A tryptophan on a loop marks this site on the small subunit of nitrite reductase (NADH) from Micrococcales. The site also takes in two glutamates, an arginine, a hydrophobic strand, a loop of small residues and a proline-leucine pair.

Target sequence: MTATLEMGPLAGGLAGAGTAAATHDAGTPAGASWRRICAVADLELAWGEAALVAGQQIALFRVGAAEVFAVANQDPATGAQVMARGILGSRGQRPTIASPLHKEVYDLESGTCFTSPELALATFGTRLVDGFVEVVL

Starting minibinder, 63 residues: DIRILREVIMLLQEAIEKGDKEELEKIMEKYMKKYENDPKMQAKLKELFKDFIDAFEFLEENR

Folding the sequences together gives this model.
Amino acid sequence: MTATLEMGPLAGGLAGAGTAAATHDAGTPAGASWRRICAVADLELAWGEAALVAGQQIALFRVGAAEVFAVANQDPATGAQVMARGILGSRGQRPTIASPLHKEVYDLESGTCFTSPELALATFGTRLVDGFVEVVL
Amino acid sequence: DIRILREVIMLLQEAIEKGDKEELEKIMEKYMKKYENDPKMQAKLKELFKDFIDAFEFLEENR
């Protein structure tokens, strides 16, 4: 049927962050929070997985034993929700993801498109806690 | 195997670029048959093909 992982929000706060400037983007939700998605062991190297998190489709890519990137699943060039099927690569030390539909290549850390400067892929912070992948949204 | 899946993705990408649904379906039939005795590959191919069919339909609707 689908390779999409659907994860509900999980409790998980960012401890010790009380010195940050006030978040002023009013409305609901009040701010970004860490959300537990899946175990790192559930991700295969180089094979993307889609997850639905708080209404947002996210593509997760495991590029190393403890290295996971999270980006929007929506292909910026077409709007199709398919980036999890993209092709992982690298440009020097920079991990990249190529769109499966139009071969546009994005920096997995910054979302910058190497091939079409007007395009950008949304990226999300990630961390590993107790063997689980968490994403800040 | 990721090498095989990358090969299939590149073939599907080309078919979608041409708007050639018949070629898309032919690729899918070929690889499902080729790996019919490999349950892990079958599962990944089914996931892959579902996503590409959905993407093809999305693109047709937004032309």

Every structure and binding outcome here is computed rather than measured. Binder helix 1 runs from the target's Trp47 past Ile87 to Pro100 and Leu101, while helix 3 runs from the target's Glu44 past Arg85 to Thr78, Gly79 and Ala80. All replacements are in the binder, and each mutant is built from and compared with the running best.

With K44H+E47Q applied, predicted binding is enhanced. On helix 3, Lys44 forms a salt bridge with target Glu44; His44 hydrogen-bonds to it instead and also rests against target Trp47. Binder Glu47 only grazes that tryptophan, whereas Gln47 packs and hydrogen-bonds there. Fuller coverage of the indole is a likely reason, though either replacement could be responsible. Both carry forward.

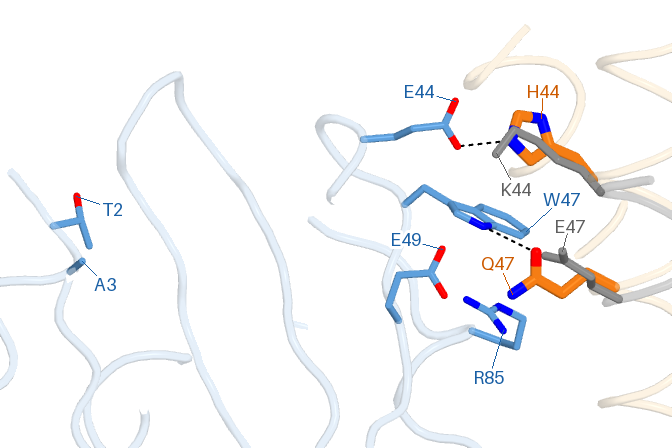
K44H+E47Q, with old side chains gray, new ones orange and target residues blue, including Glu44, Trp47 and Glu49. These views use one predicted model apiece and draw its polar contacts as dashes; the discussion ignores those that don't recur across predictions.

The M10E+F58H mutant is predicted to bind far less strongly and is dropped. In the running best, Met10 brushes target Ile87, and Phe58 lies over target Gly79 and Ala80. The mutant cannot be placed reliably, so its contacts are unknown. Both replacements make a nonpolar side chain polar, which may suit these surfaces poorly.

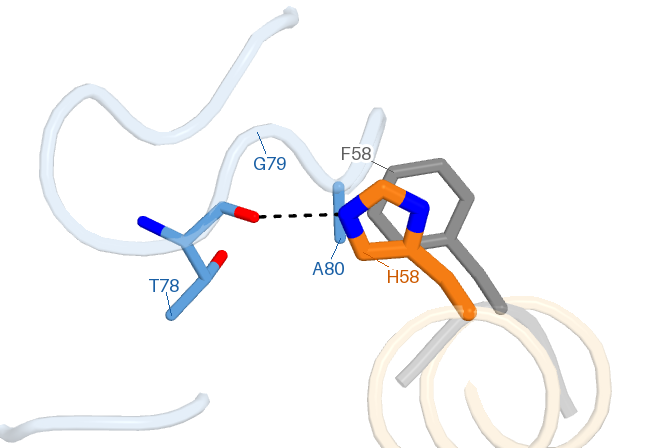
F58H beside target Thr78, Gly79 and Ala80.

I9L+A55V makes the binder bind far worse in the prediction, and the running best stands. Ile9 on helix 1 meets target Ile87, and Ala55 on helix 3 meets target Leu101. No dependable complex emerges for the mutant. Both positions stay hydrophobic, so shifted branching or added bulk is the suspected cause.

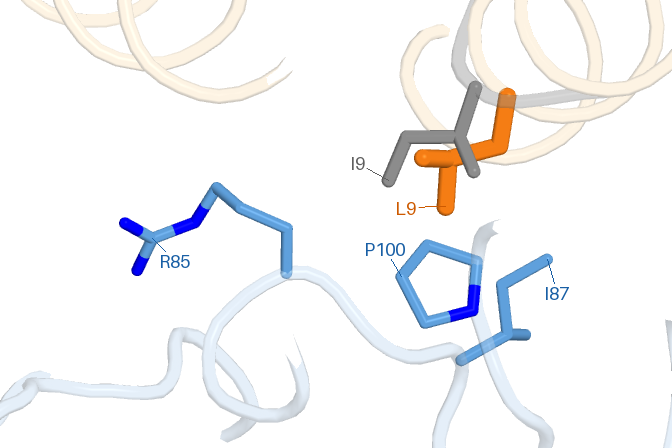
I9L laid onto the running best's pose, near target Arg85, Ile87 and Pro100.

With R6Y+K50R applied, modelled binding is greatly enhanced. Tyr6 keeps the contact Arg6 makes with target Ile87 and adds a hydrogen bond to the backbone of target Leu88. Binder Ile9 now also reaches target Pro100. Neither Lys50 nor Arg50 of the binder touches the target consistently here, so the tyrosine's hold on the strand is the likelier explanation. The pair joins the running best.

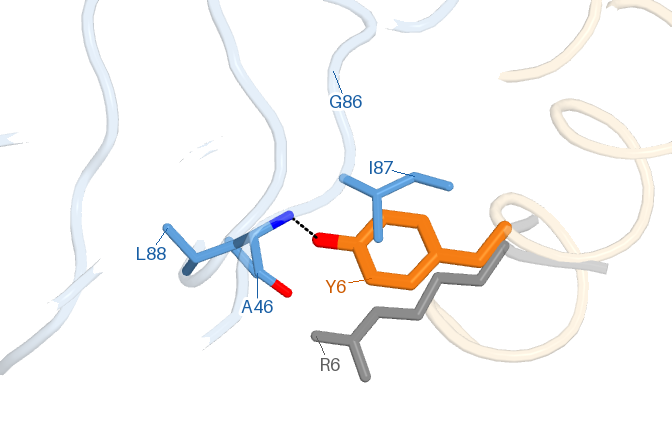
R6Y with target Ala46, Gly86, Ile87 and Leu88.

The I2G+Q13E mutant is expected to bind much less strongly and is set aside. Binder Ile2 covers target Ala46 and Trp47, while Gln13 lies against target Pro100 and Leu101 and hydrogen-bonds to the proline's backbone. The mutant's position is uncertain. Glycine removes a packing side chain, and glutamate cannot donate a hydrogen bond to a carbonyl; either could account for the loss.

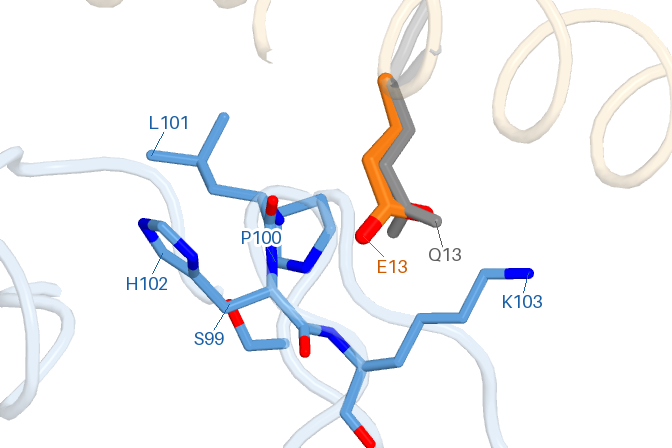
Q13E overlaid on the running best's pose, with target Ser99 through Lys103.

Q47Y+F58Y makes computed binding far worse and is not kept. Binder Gln47 by now hydrogen-bonds to target Trp47 and Glu49, but Tyr47 makes no lasting contact. Binder Tyr58 covers target Gly79 and Ala80 as phenylalanine does. The lost glutamine contacts are the visible difference, although the extra hydroxyl at position 58 may also carry a cost.

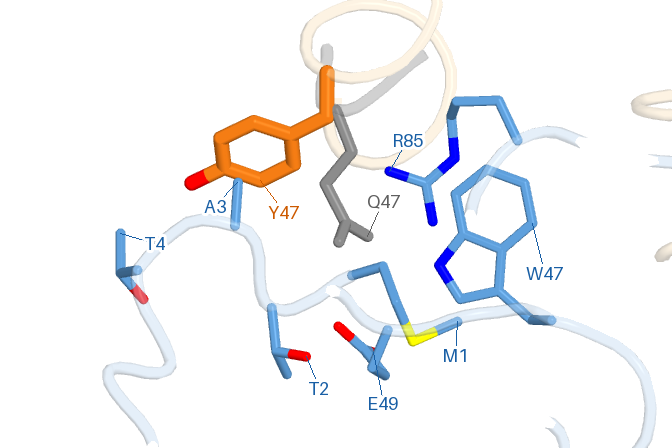
Q47Y among target residues including Trp47, Glu49 and Arg85.

With D51T+L59I applied, predicted binding is reduced. Binder Thr51 touches target Val82 and Arg85 but lacks the charge for Asp51's salt bridge to that arginine. Further along helix 3, Leu59 sits against target Thr78, whereas Ile59 merely skims target Leu101. The hydrogen bond from binder Gln47 to target Glu49 also goes. These losses plausibly add up, and the running best is unchanged.

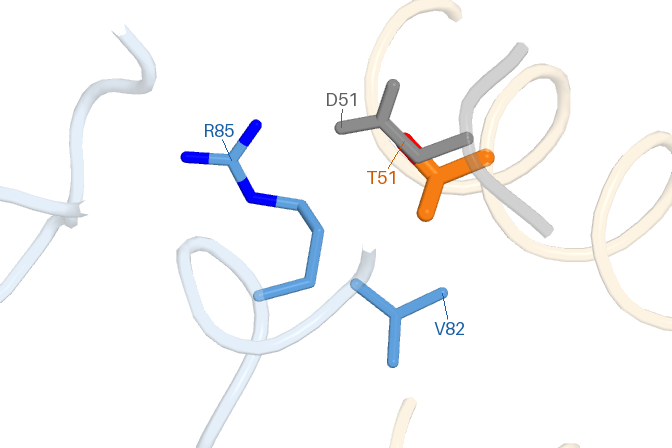
D51T next to target Val82 and Arg85.

The I9L+F58Q mutant is modelled as binding far less strongly and is discarded. Binder Ile9 spans target Ile87 and Pro100, and Phe58 covers target Gly79 and Ala80; the mutant yields no trustworthy arrangement for comparison. Leucine may fit the first spot badly, or glutamine may be a poor substitute for a flat ring.

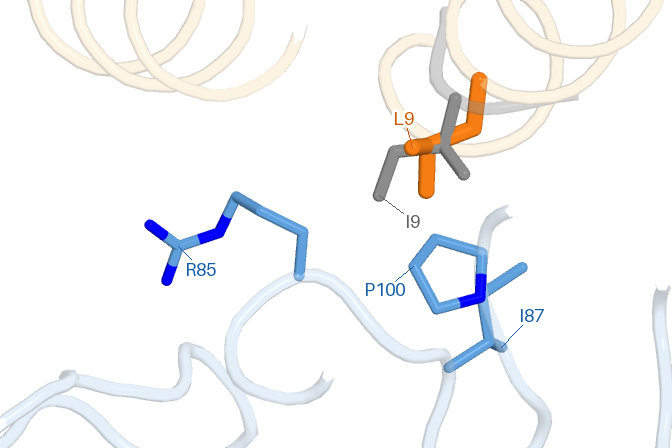
I9L with target Arg85, Ile87 and Pro100.

I2T+K40R makes expected binding worse, so neither replacement stays. Binder Arg40 preserves the salt bridge that Lys40 makes with target Glu44. Binder Thr2, however, only brushes target Leu45 and Ala46, where Ile2 packs against target Ala46 and Trp47. The smaller, more polar side chain probably leaves the tryptophan less well covered.

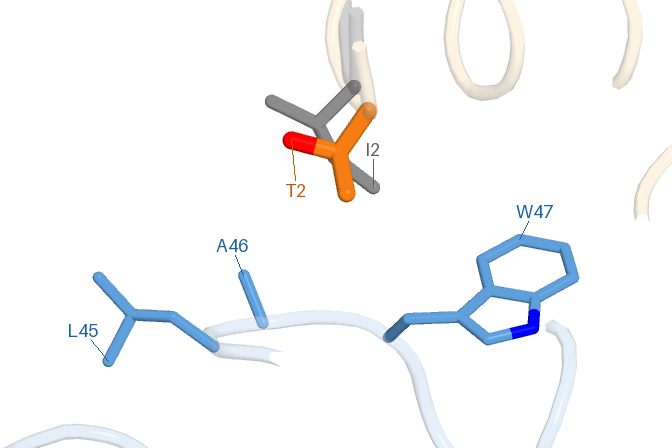
I2T beside target Leu45, Ala46 and Trp47.

With Q13R+F52M applied, computed binding is enhanced, and this mutant becomes the running best. Binder Arg13 trades glutamine's hydrogen bond to target Pro100 for bonds to the backbone of target Ser99 and His102, and its packing extends to that histidine. A long side chain rich in donors seems well suited to this loop. Binder Met52 meets target Pro100 as Phe52 does, and binder Ala55 gains target Val82. The two replacements' shares cannot be separated.

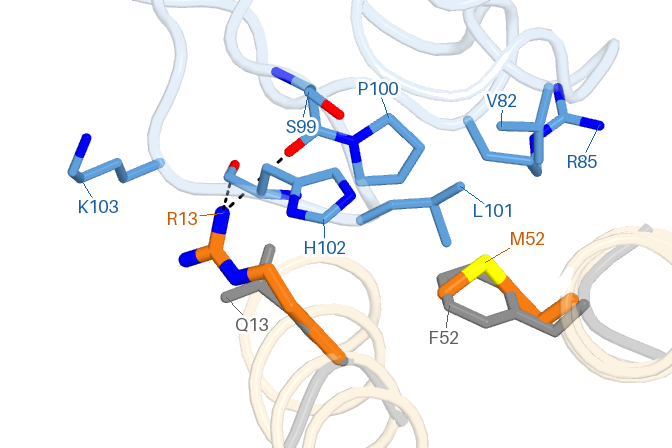
Q13R+F52M with target Val82, Arg85 and Ser99 through Lys103.

The F58L+L59N mutant is predicted to bind much less strongly and is dropped. Binder Phe58 and Leu59 together cover the target loop from Thr78 to Ala80, and the mutant finds no convincing placement. Losing the flat ring, making its neighbour polar, or both may loosen this end of helix 3.

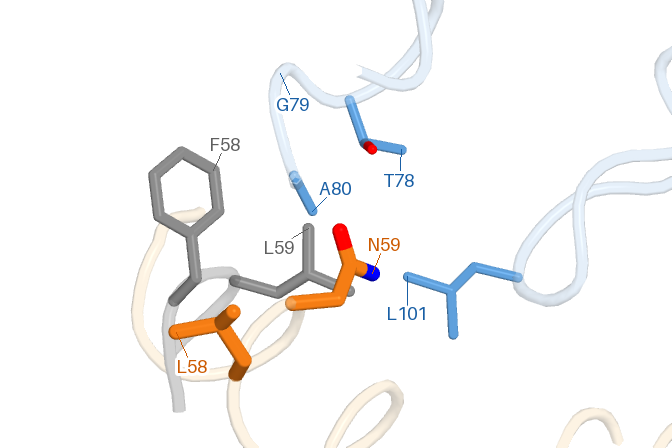
F58L+L59N near target Thr78, Gly79, Ala80 and Leu101.

E17D+F58H makes modelled binding far worse and is not carried forward. Binder His58 still lies on target Gly79 and Ala80, and even hydrogen-bonds to the backbone of target Thr78. Binder Glu17 grazes target Leu101 and His102, Asp17 only the leucine. Elsewhere, binder Arg13, Ile16 and Gln47 lose packing against target His102, Leu101 and Trp47, respectively. The binder seems less well seated overall, despite the new hydrogen bond.

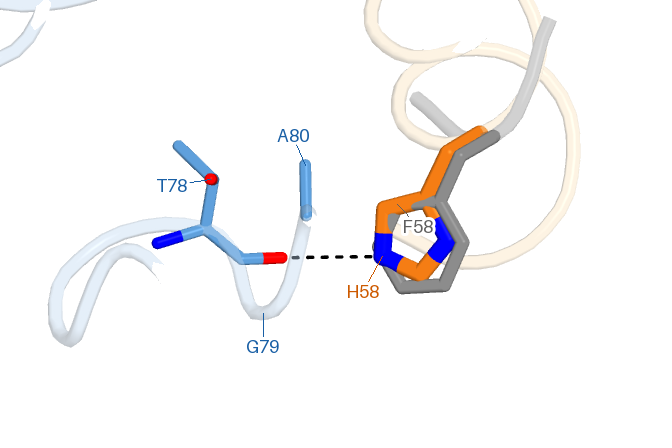
F58H at the target loop of Thr78, Gly79 and Ala80.

With G19H+F58H applied, predicted binding is sharply reduced, and the running best holds. The mutant has no reliable docking position. Gly19 lies in a binder loop without consistent target contact, so suspicion falls on replacing Phe58 over target Gly79 and Ala80, though losing a loop glycine could also strain the fold.

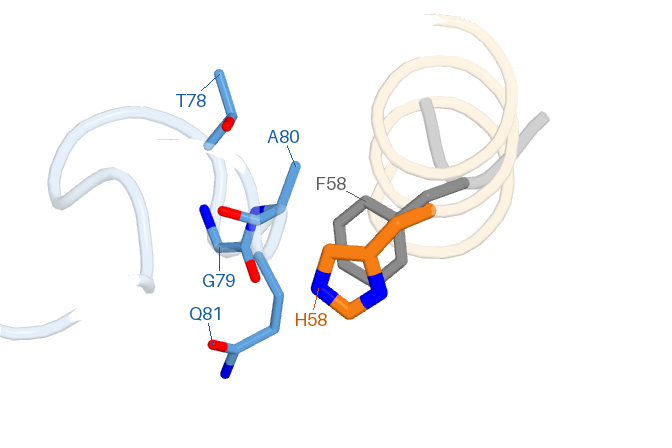
F58H laid onto the running best's pose, with target Thr78 through Gln81.

The M10E+E17D mutant is expected to bind about as strongly and is not adopted. Binder Glu10 rests on target Ile87 as Met10 now does, and Asp17 gives up only Glu17's faint contacts with target Leu101 and His102. Each replacement appears earlier alongside F58H, so their tolerance here points to His58 as the main cause of those losses.

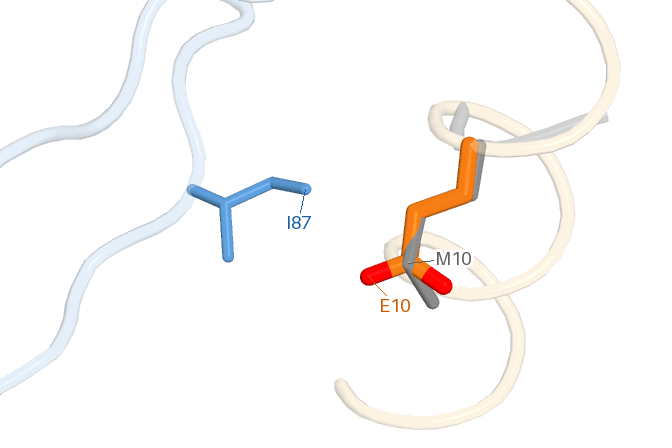
M10E beside target Ile87.

Y6M+M52F makes computed binding far worse and is set aside. Binder Met6 retains target Ile87 but loses tyrosine's packing and backbone hydrogen bond at target Leu88. Binder Met10 also leaves target Ile87, and binder Gln47 leaves target Arg85. Either residue at binder position 52 touches target Pro100, which suggests that the missing tyrosine matters more, without proving it.

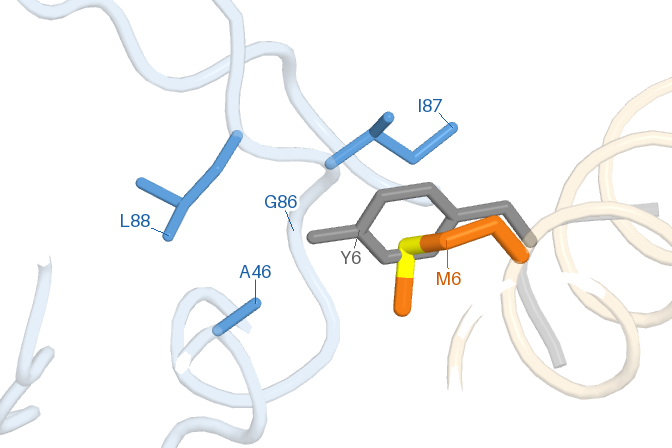
Y6M with target Ala46, Gly86, Ile87 and Leu88.

With I16A+F58G applied, expected binding is greatly reduced, and neither replacement is kept. Binder Ile16 leans on target Leu101, and Phe58 on target Gly79 and Ala80. No credible complex forms in the model, plausibly because both helices lose hydrophobic surface and glycine also destabilizes helix 3.

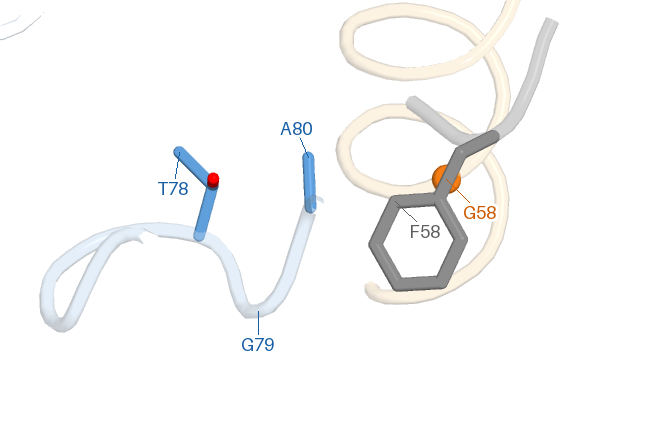
F58G overlaid on the running best's pose, by target Thr78, Gly79 and Ala80.

The overall best carries R6Y+Q13R+K44H+E47Q+K50R+F52M. Its interface is modelled with confidence, and its predicted binding is far better than the starting design's.

Final sequence: DIRILYEVIMLLREAIEKGDKEELEKIMEKYMKKYENDPKMQAHLKQLFRDMIDAFEFLEENR

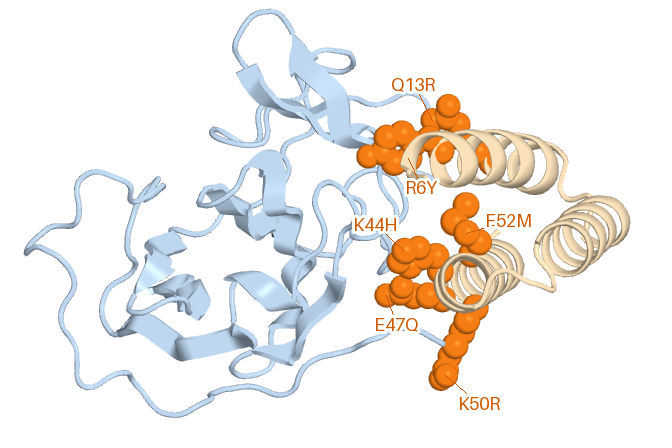
The final complex, with the target pale blue, the binder pale orange and side chains that differ from the start as orange spheres.

The predictions favor two helices that combine hydrophobic packing with hydrogen bonds to the target's backbone. On helix 1, that means Ile2 against target Trp47, Tyr6 reaching the backbone of target Leu88, Ile9 across target Ile87 and Pro100, and Ile16 on target Leu101. A long donor such as binder Arg13 suits the target loop from Ser99 to His102. Binder positions 10 and 17 appear more forgiving.

On helix 3, they favor His44 and Gln47, polar side chains that pack on target Trp47 while hydrogen-bonding to nearby glutamates, along with an acidic Asp51 facing target Arg85. Nonpolar Met52, Ala55 and Leu59 complete this face of the binder, with Phe58 lying over target Gly79 and Ala80.

Every mutant that replaces Phe58 is predicted to bind far worse, although each has a second replacement. With the same caveat, the predictions argue against a small residue at binder position 2, methionine at 6, leucine at 9, glutamate at 13, tyrosine at 47 and loss of the charge at 51.